Student: The target is a DUF1292 domain-containing protein from Bacillales.

Target sequence: MIQVLEAGMEHNKEEGYVGRVAFQVENHKLPYEITLFSKSGRDWGYGLFFWKESGSEEQIEEVEELLEDNDELFELLVNAAKAKL

Starting minibinder: NNMSASERFAEFTEWYREQLDKLRKIKRKASKEGDEELEQKALKGIAELVALFKAEFAKFARKLKEEKEAEQ

Backbone model:
């Protein structure tokens, strides 16, 4: 289970979208931050980081695998950021 | 050059992911083999790479926000 803690997104016509979502994963040591970007709003790139403090490297690798394997989860984070436009 | 900031950042992100994947593979192999020195070097490299990406994303996000404000 993932809990969104903070979310935001910006858009302009020239450069597209940038967003971020801070979130907690159930039973993980510390929360994460995902950065999101897309020119078109349809194809998204991301970066995944610890939020504020470094946590478990094994756990962040697990989160990244989960995001890559689970389109529903990734879309949830994108939509959380988009809601802040 | 004719590349937009978003295109340059997208290329940087592709490079970043390739480097991160390589470093994580090295870290996992070093851990499995008990090579503590190599494992620590890989962890340091990951931390430096992550810091670089954060800095580049912040530059791109700031540029995007400044351009949005100028459109007003």
């Amino acid at each position: 289970m993932i809990q969104v803690l903070e979310a935001g997104m910006e858009h302009n016509k020239e450069e597209g979208y940038v967003g971020r979502v801070a979130f907690q994963v159930e039973n993980h040591k510390l929360p994460y931050e995902i950065t999101l970007f897309s020119k078109s709003g349809r194809d998204w790139g991301y970066g995944l980081f610890f939020w504020k403090e470094s946590g478990s490297e094994e756990q962040i690798e697990e989160v990244e695998e989960l995001l890559e394997d689970n389109d529903e989860l990734f879309e949830l984070l994108v939509n959380a950021a988009k809601a802040k436009l | 050059n004719n590349m937009s900031a978003s295109e340059r950042f997208a290329e940087f992100t592709e490079w970043y992911r390739e480097q991160l994947d390589k470093l994580r593979k090295i870290k996992r192999k070093a851990s499995k083999e008990g090579d503590e020195e190599l494992e620590q070097k890989a962890l340091k490299g990951i931390a430096e790479l992550v810091a670089l990406f954060k800095a580049e994303f912040a530059k791109f996000a700031r540029k995007l926000k400044e351009e949005k404000e100028a459109e007003q």

The structures and binding outcomes here are all predictions, with no measurements behind them.

Would the binder's A5S variant outcompete the starting design for the target?

Tutor: Plausibly not; they are predicted to be evenly matched. A5, in binder helix 1, hydrogen-bonds through its backbone to target E15, whereas serine only grazes that residue. The swap seems to matter little, and the start remains the running best.

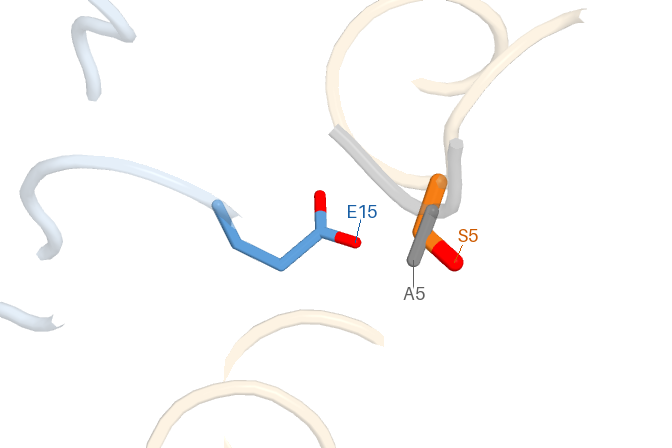
A5S beside target E15, with the old side chain gray, the new one orange and target residues blue. In every panel, a dashed line is a polar contact in that particular model; the text goes by what most predictions agree on, which may be fewer bonds.

Student: Tell me whether S6K leaves binding better or worse than the running best.

Tutor: Far worse, by prediction. Binder S6 rests against target E15 and hydrogen-bonds to it through both backbone and side chain. The lysine variant has no reliable modelled placement, so its contacts cannot explain the loss. Serine stays.

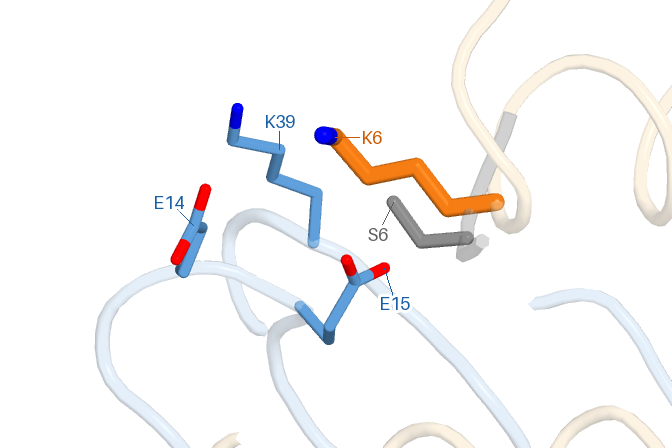
S6K with target E14, E15 and K39.

Student: How does K63D stack up against the running best?

Tutor: Roughly level in predicted binding. K63, in binder helix 2, only brushes target E15, and aspartate makes no lasting contact. Charge appears unimportant this far out, and lysine is retained.

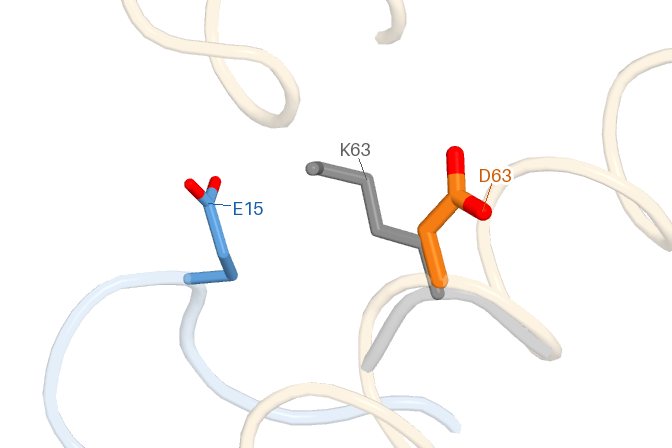
K63D with target E15.

Student: Which direction does binding move with F9V?

Tutor: Downward, in the prediction. Both side chains lie against target F37, but valine probably covers that ring less fully than phenylalanine. The contacts between binder S6 and target E15 also rearrange. The binder keeps F9.

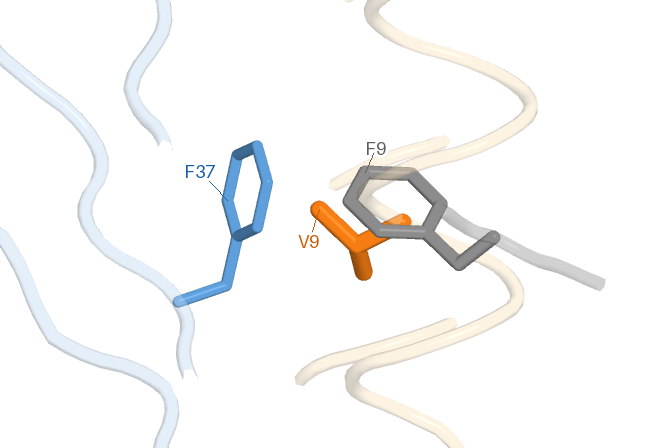
F9V beside target F37.

Student: What does I46N do to binding?

Tutor: It is expected to weaken binding, so isoleucine stays. Either residue at this helix 2 position hardly reaches target E57, so the contacts don't explain the result. Asparagine, being polar and a poorer helix former, may unsettle the binder itself.

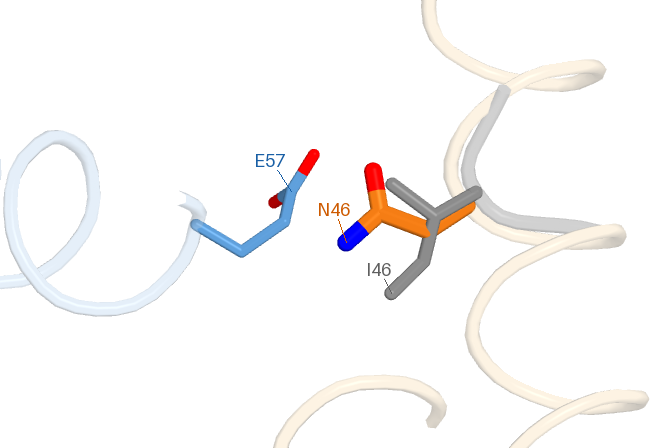
I46N with target E57.

Student: Would the L64D variant outcompete the running best?

Tutor: No, it is predicted to lose, and is set aside. Binder L64 nestles among target E10, H11, N12, E15, Y17 and V18. Aspartate keeps the backbone hydrogen bond to N12 but packs only against E15 and V18. A carboxylate probably suits this acid-flanked patch less than a nonpolar group does.

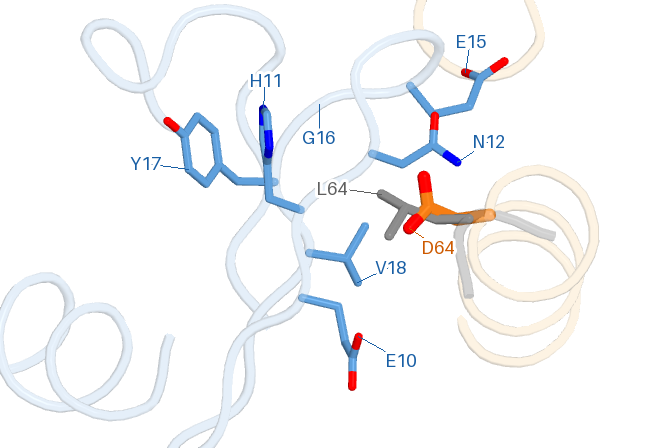
L64D among target E10, H11, N12, E15 and V18.

Student: Does R17E leave binding better or worse?

Tutor: Worse, as modelled, so it is dropped. R17 in binder helix 1 lies against target Y46, hydrogen-bonds to its backbone and forms a salt bridge with target E64. Glutamate scarcely meets Y46. It cannot donate that hydrogen bond and is probably repelled by E64.

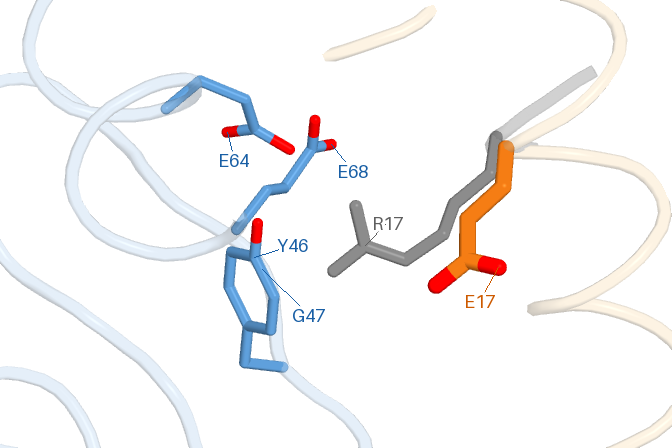
R17E with target Y46, G47, E64 and E68.

Student: How does K27R compare with the running best?

Tutor: Ahead of it in predicted binding. K27 in binder helix 1 forms a salt bridge with target E61. Arginine keeps it, adds another to target E58 and leans on E57, while binder R28 settles against target E61. The broad guanidinium group seems better able to span this acidic cluster. K27R is carried forward.

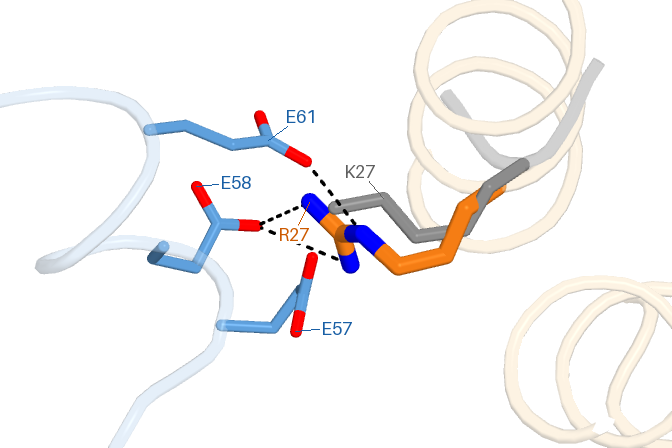
K27R with target E57, E58 and E61.

Student: Which way does binding move with E67L?

Tutor: Upward, by prediction. E67 in binder helix 2 holds a negative charge near target E15. Leucine instead packs against target N12 and E15, and its backbone hydrogen-bonds to N12. Binder E71 gains a hydrogen bond there too, although binder L64 loses its own and some other contacts lapse. Trading repulsion for packing is the likely benefit, and E67L joins the running best.

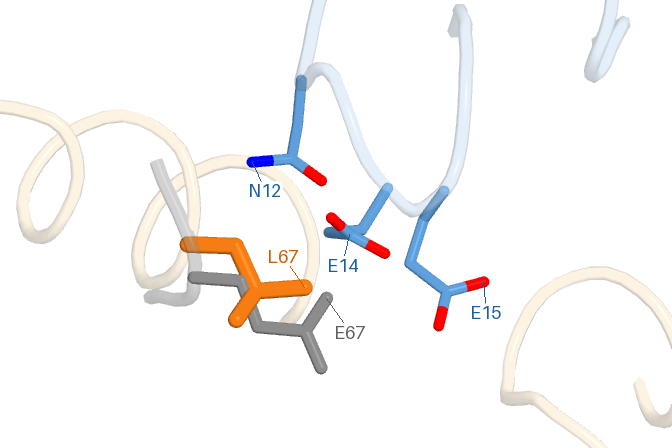
E67L with target N12, E14 and E15.

Student: What does F53K do to binding?

Tutor: It greatly weakens predicted binding. F53 in binder helix 2 lies over target G47 and F49. Lysine still meets F49 and finds a salt bridge with target E33, but loses G47. Glycine leaves a flat surface that a ring can cover, and the new ion pair apparently cannot compensate. Phenylalanine stays.

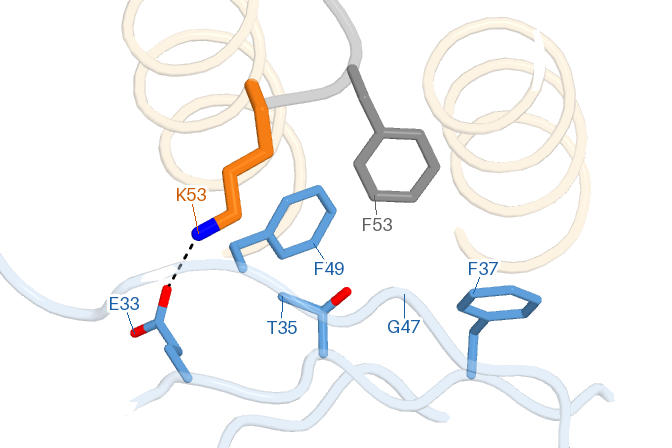
F53K with target E33, G47 and F49.

Student: Would the K68Y variant outcompete the running best?

Tutor: No, it is expected to lose. Binder K68 pairs with target E10, whereas tyrosine merely skims target H11 and N12. Binder L64 also loses part of its packing. The salt bridge may help seat this end of helix 2, and lysine is kept.

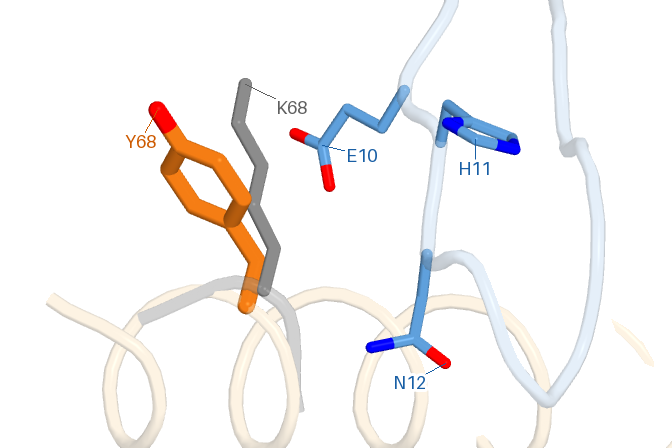
K68Y with target E10, H11 and N12.

Student: Tell me whether I46Y leaves binding better or worse.

Tutor: Much worse, as computed. Isoleucine only brushes target E57, and tyrosine does little more with E57 and I60. However, binder R24 and R27 lose contacts with target E57, and binder R28 stops packing against target E61. Given that asparagine also loses, isoleucine may support the fit between the binder's helices. It stays.

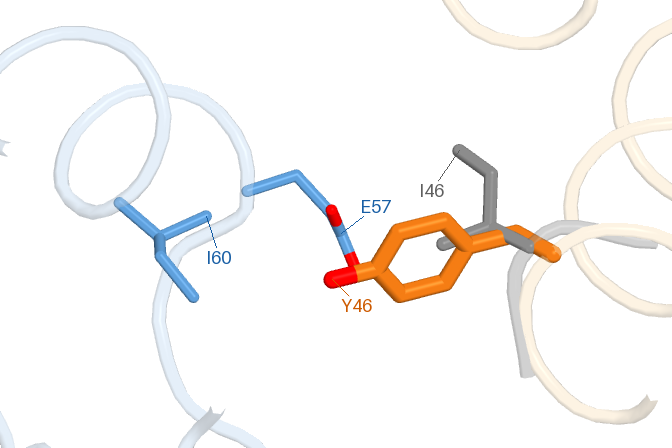
I46Y with target E57 and I60.

Student: How does L64R stack up against the running best?

Tutor: Far behind it in the prediction, so it is discarded. Arginine hydrogen-bonds to the backbone of target G16, but of leucine's packing partners only target V18 remains. Binder L67 also loses its packing against target N12 and E15. Both charges fare poorly here, suggesting that nonpolar fit counts for more than attraction to nearby acids.

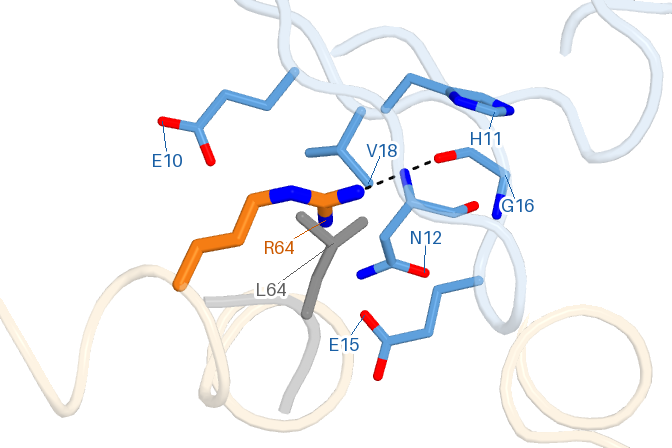
L64R, with the old binder laid onto the new pose, near target E10, N12, E15, G16 and V18.

Student: In which direction does R17H move binding?

Tutor: Upward, as modelled. Histidine preserves arginine's packing against target Y46 and the hydrogen bond to its backbone. Salt bridges to target E64 and E68 give way to a hydrogen bond with E64, and binder R27 regains a lapsed bridge to target E58. Taken with the glutamate result, this suggests that packing and hydrogen-bond donation matter more here than positive charge. R17H is carried forward.

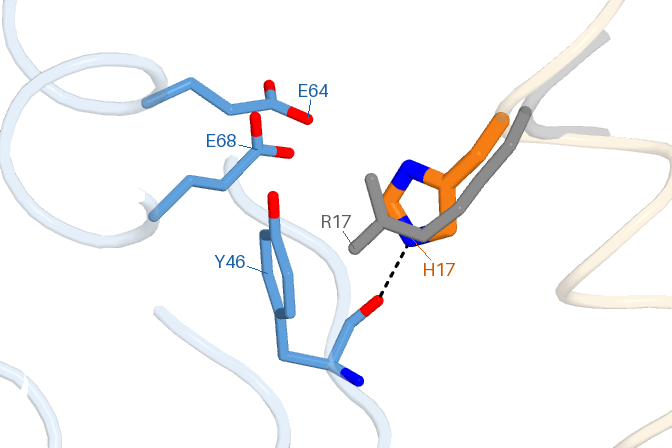
R17H with target Y46, E64 and E68.

Student: What does A61K do to binding?

Tutor: It weakens computed binding. Binder A61 hardly reaches target V18. Lysine does pack there, but binder L64, a helical turn away, loses target E10, H11 and Y17. The longer side chain may crowd its neighbor, and alanine is retained.

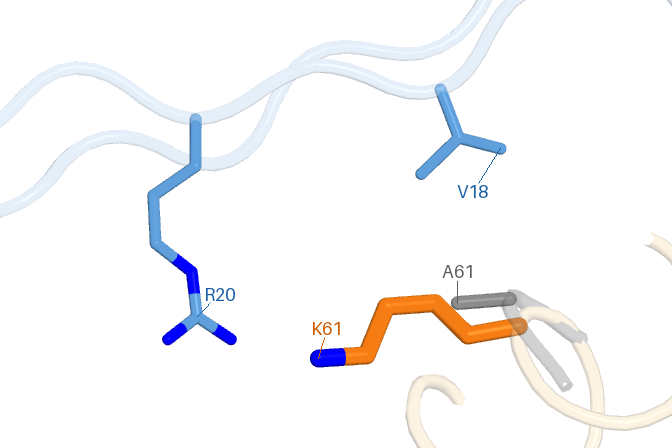
A61K with target V18 and R20.

Student: Would the S6Y variant outcompete the running best?

Tutor: Plausibly not; predicted binding is about equal. Tyrosine keeps the backbone hydrogen bond to target E15 and exchanges serine's other contacts there for packing against target F37, S38 and K39. The changes seem to cancel, so bulk alone is unlikely to explain lysine's result at this position. Serine stays.

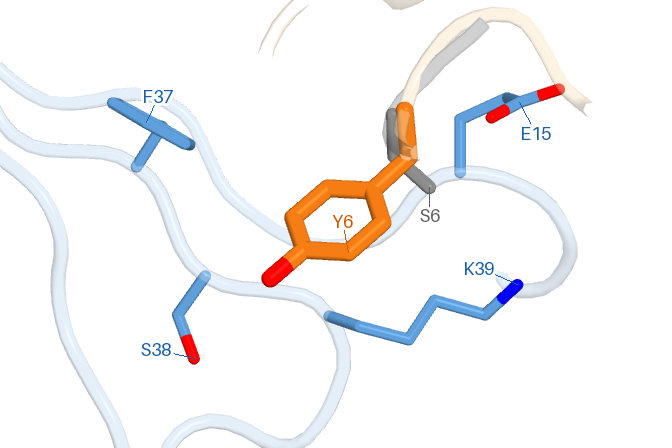
S6Y with target E15, F37, S38 and K39.

Student: Does L64V leave binding better or worse than the running best?

Tutor: Better, by prediction, and it is kept. Valine retains target E10, H11 and V18 while giving up N12, E15, G16 and Y17, and binder A61 now rests against target V18. Unlike aspartate and arginine, valine is nonpolar, and its smaller size may let helix 2 sit closer.

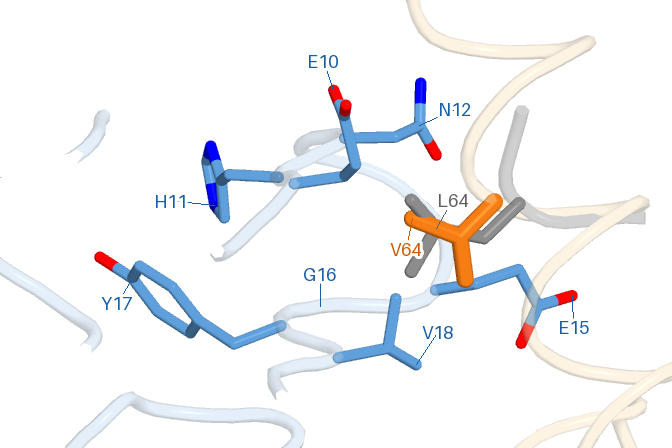
L64V among target E10, H11, N12, E15 and V18.

Student: Which design is best overall?

Tutor: The one combining K27R, E67L, R17H and L64V. It is predicted to bind far better than the start, with a confidently modelled interface.

Final sequence: NNMSASERFAEFTEWYHEQLDKLRKIRRKASKEGDEELEQKALKGIAELVALFKAEFAKFARKVKELKEAEQ

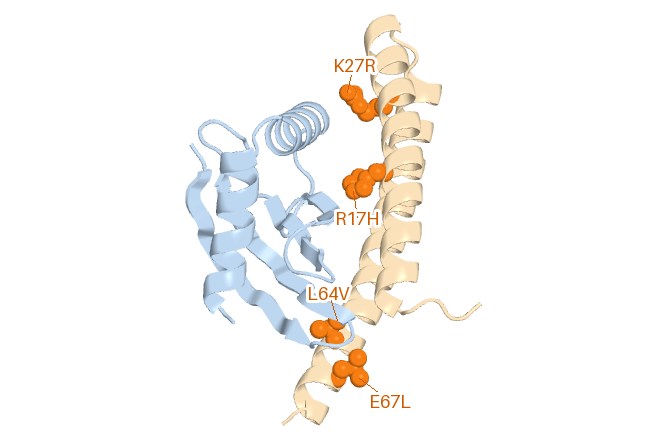
The final complex, with the target pale blue, the binder pale orange and side chains that differ from the start as orange spheres.

Student: What does this target want from a binder?

Tutor: The predictions favor nonpolar cover for its strands. That means aromatic rings at binder F9, against target F37, and binder F53, over target G47 and F49. Near target V18, they favor a small residue at binder position 61 and a compact nonpolar one at 64, with leucine at 67 beside target N12 and E15.

Around this core they favor matched polar partners: binder S6 for target E15, though tyrosine does about as well, and binder H17 for the backbone of target Y46. Positive charge suits binder R27, facing target E58 and E61, and binder K68, facing target E10.

On the binder, they disfavor acids at 17 and 67, either charge at 64, lysine at 6, 53 or 61, and asparagine or tyrosine in place of I46. Acidic as this surface is, added positive charge is not expected to help where it disrupts packing.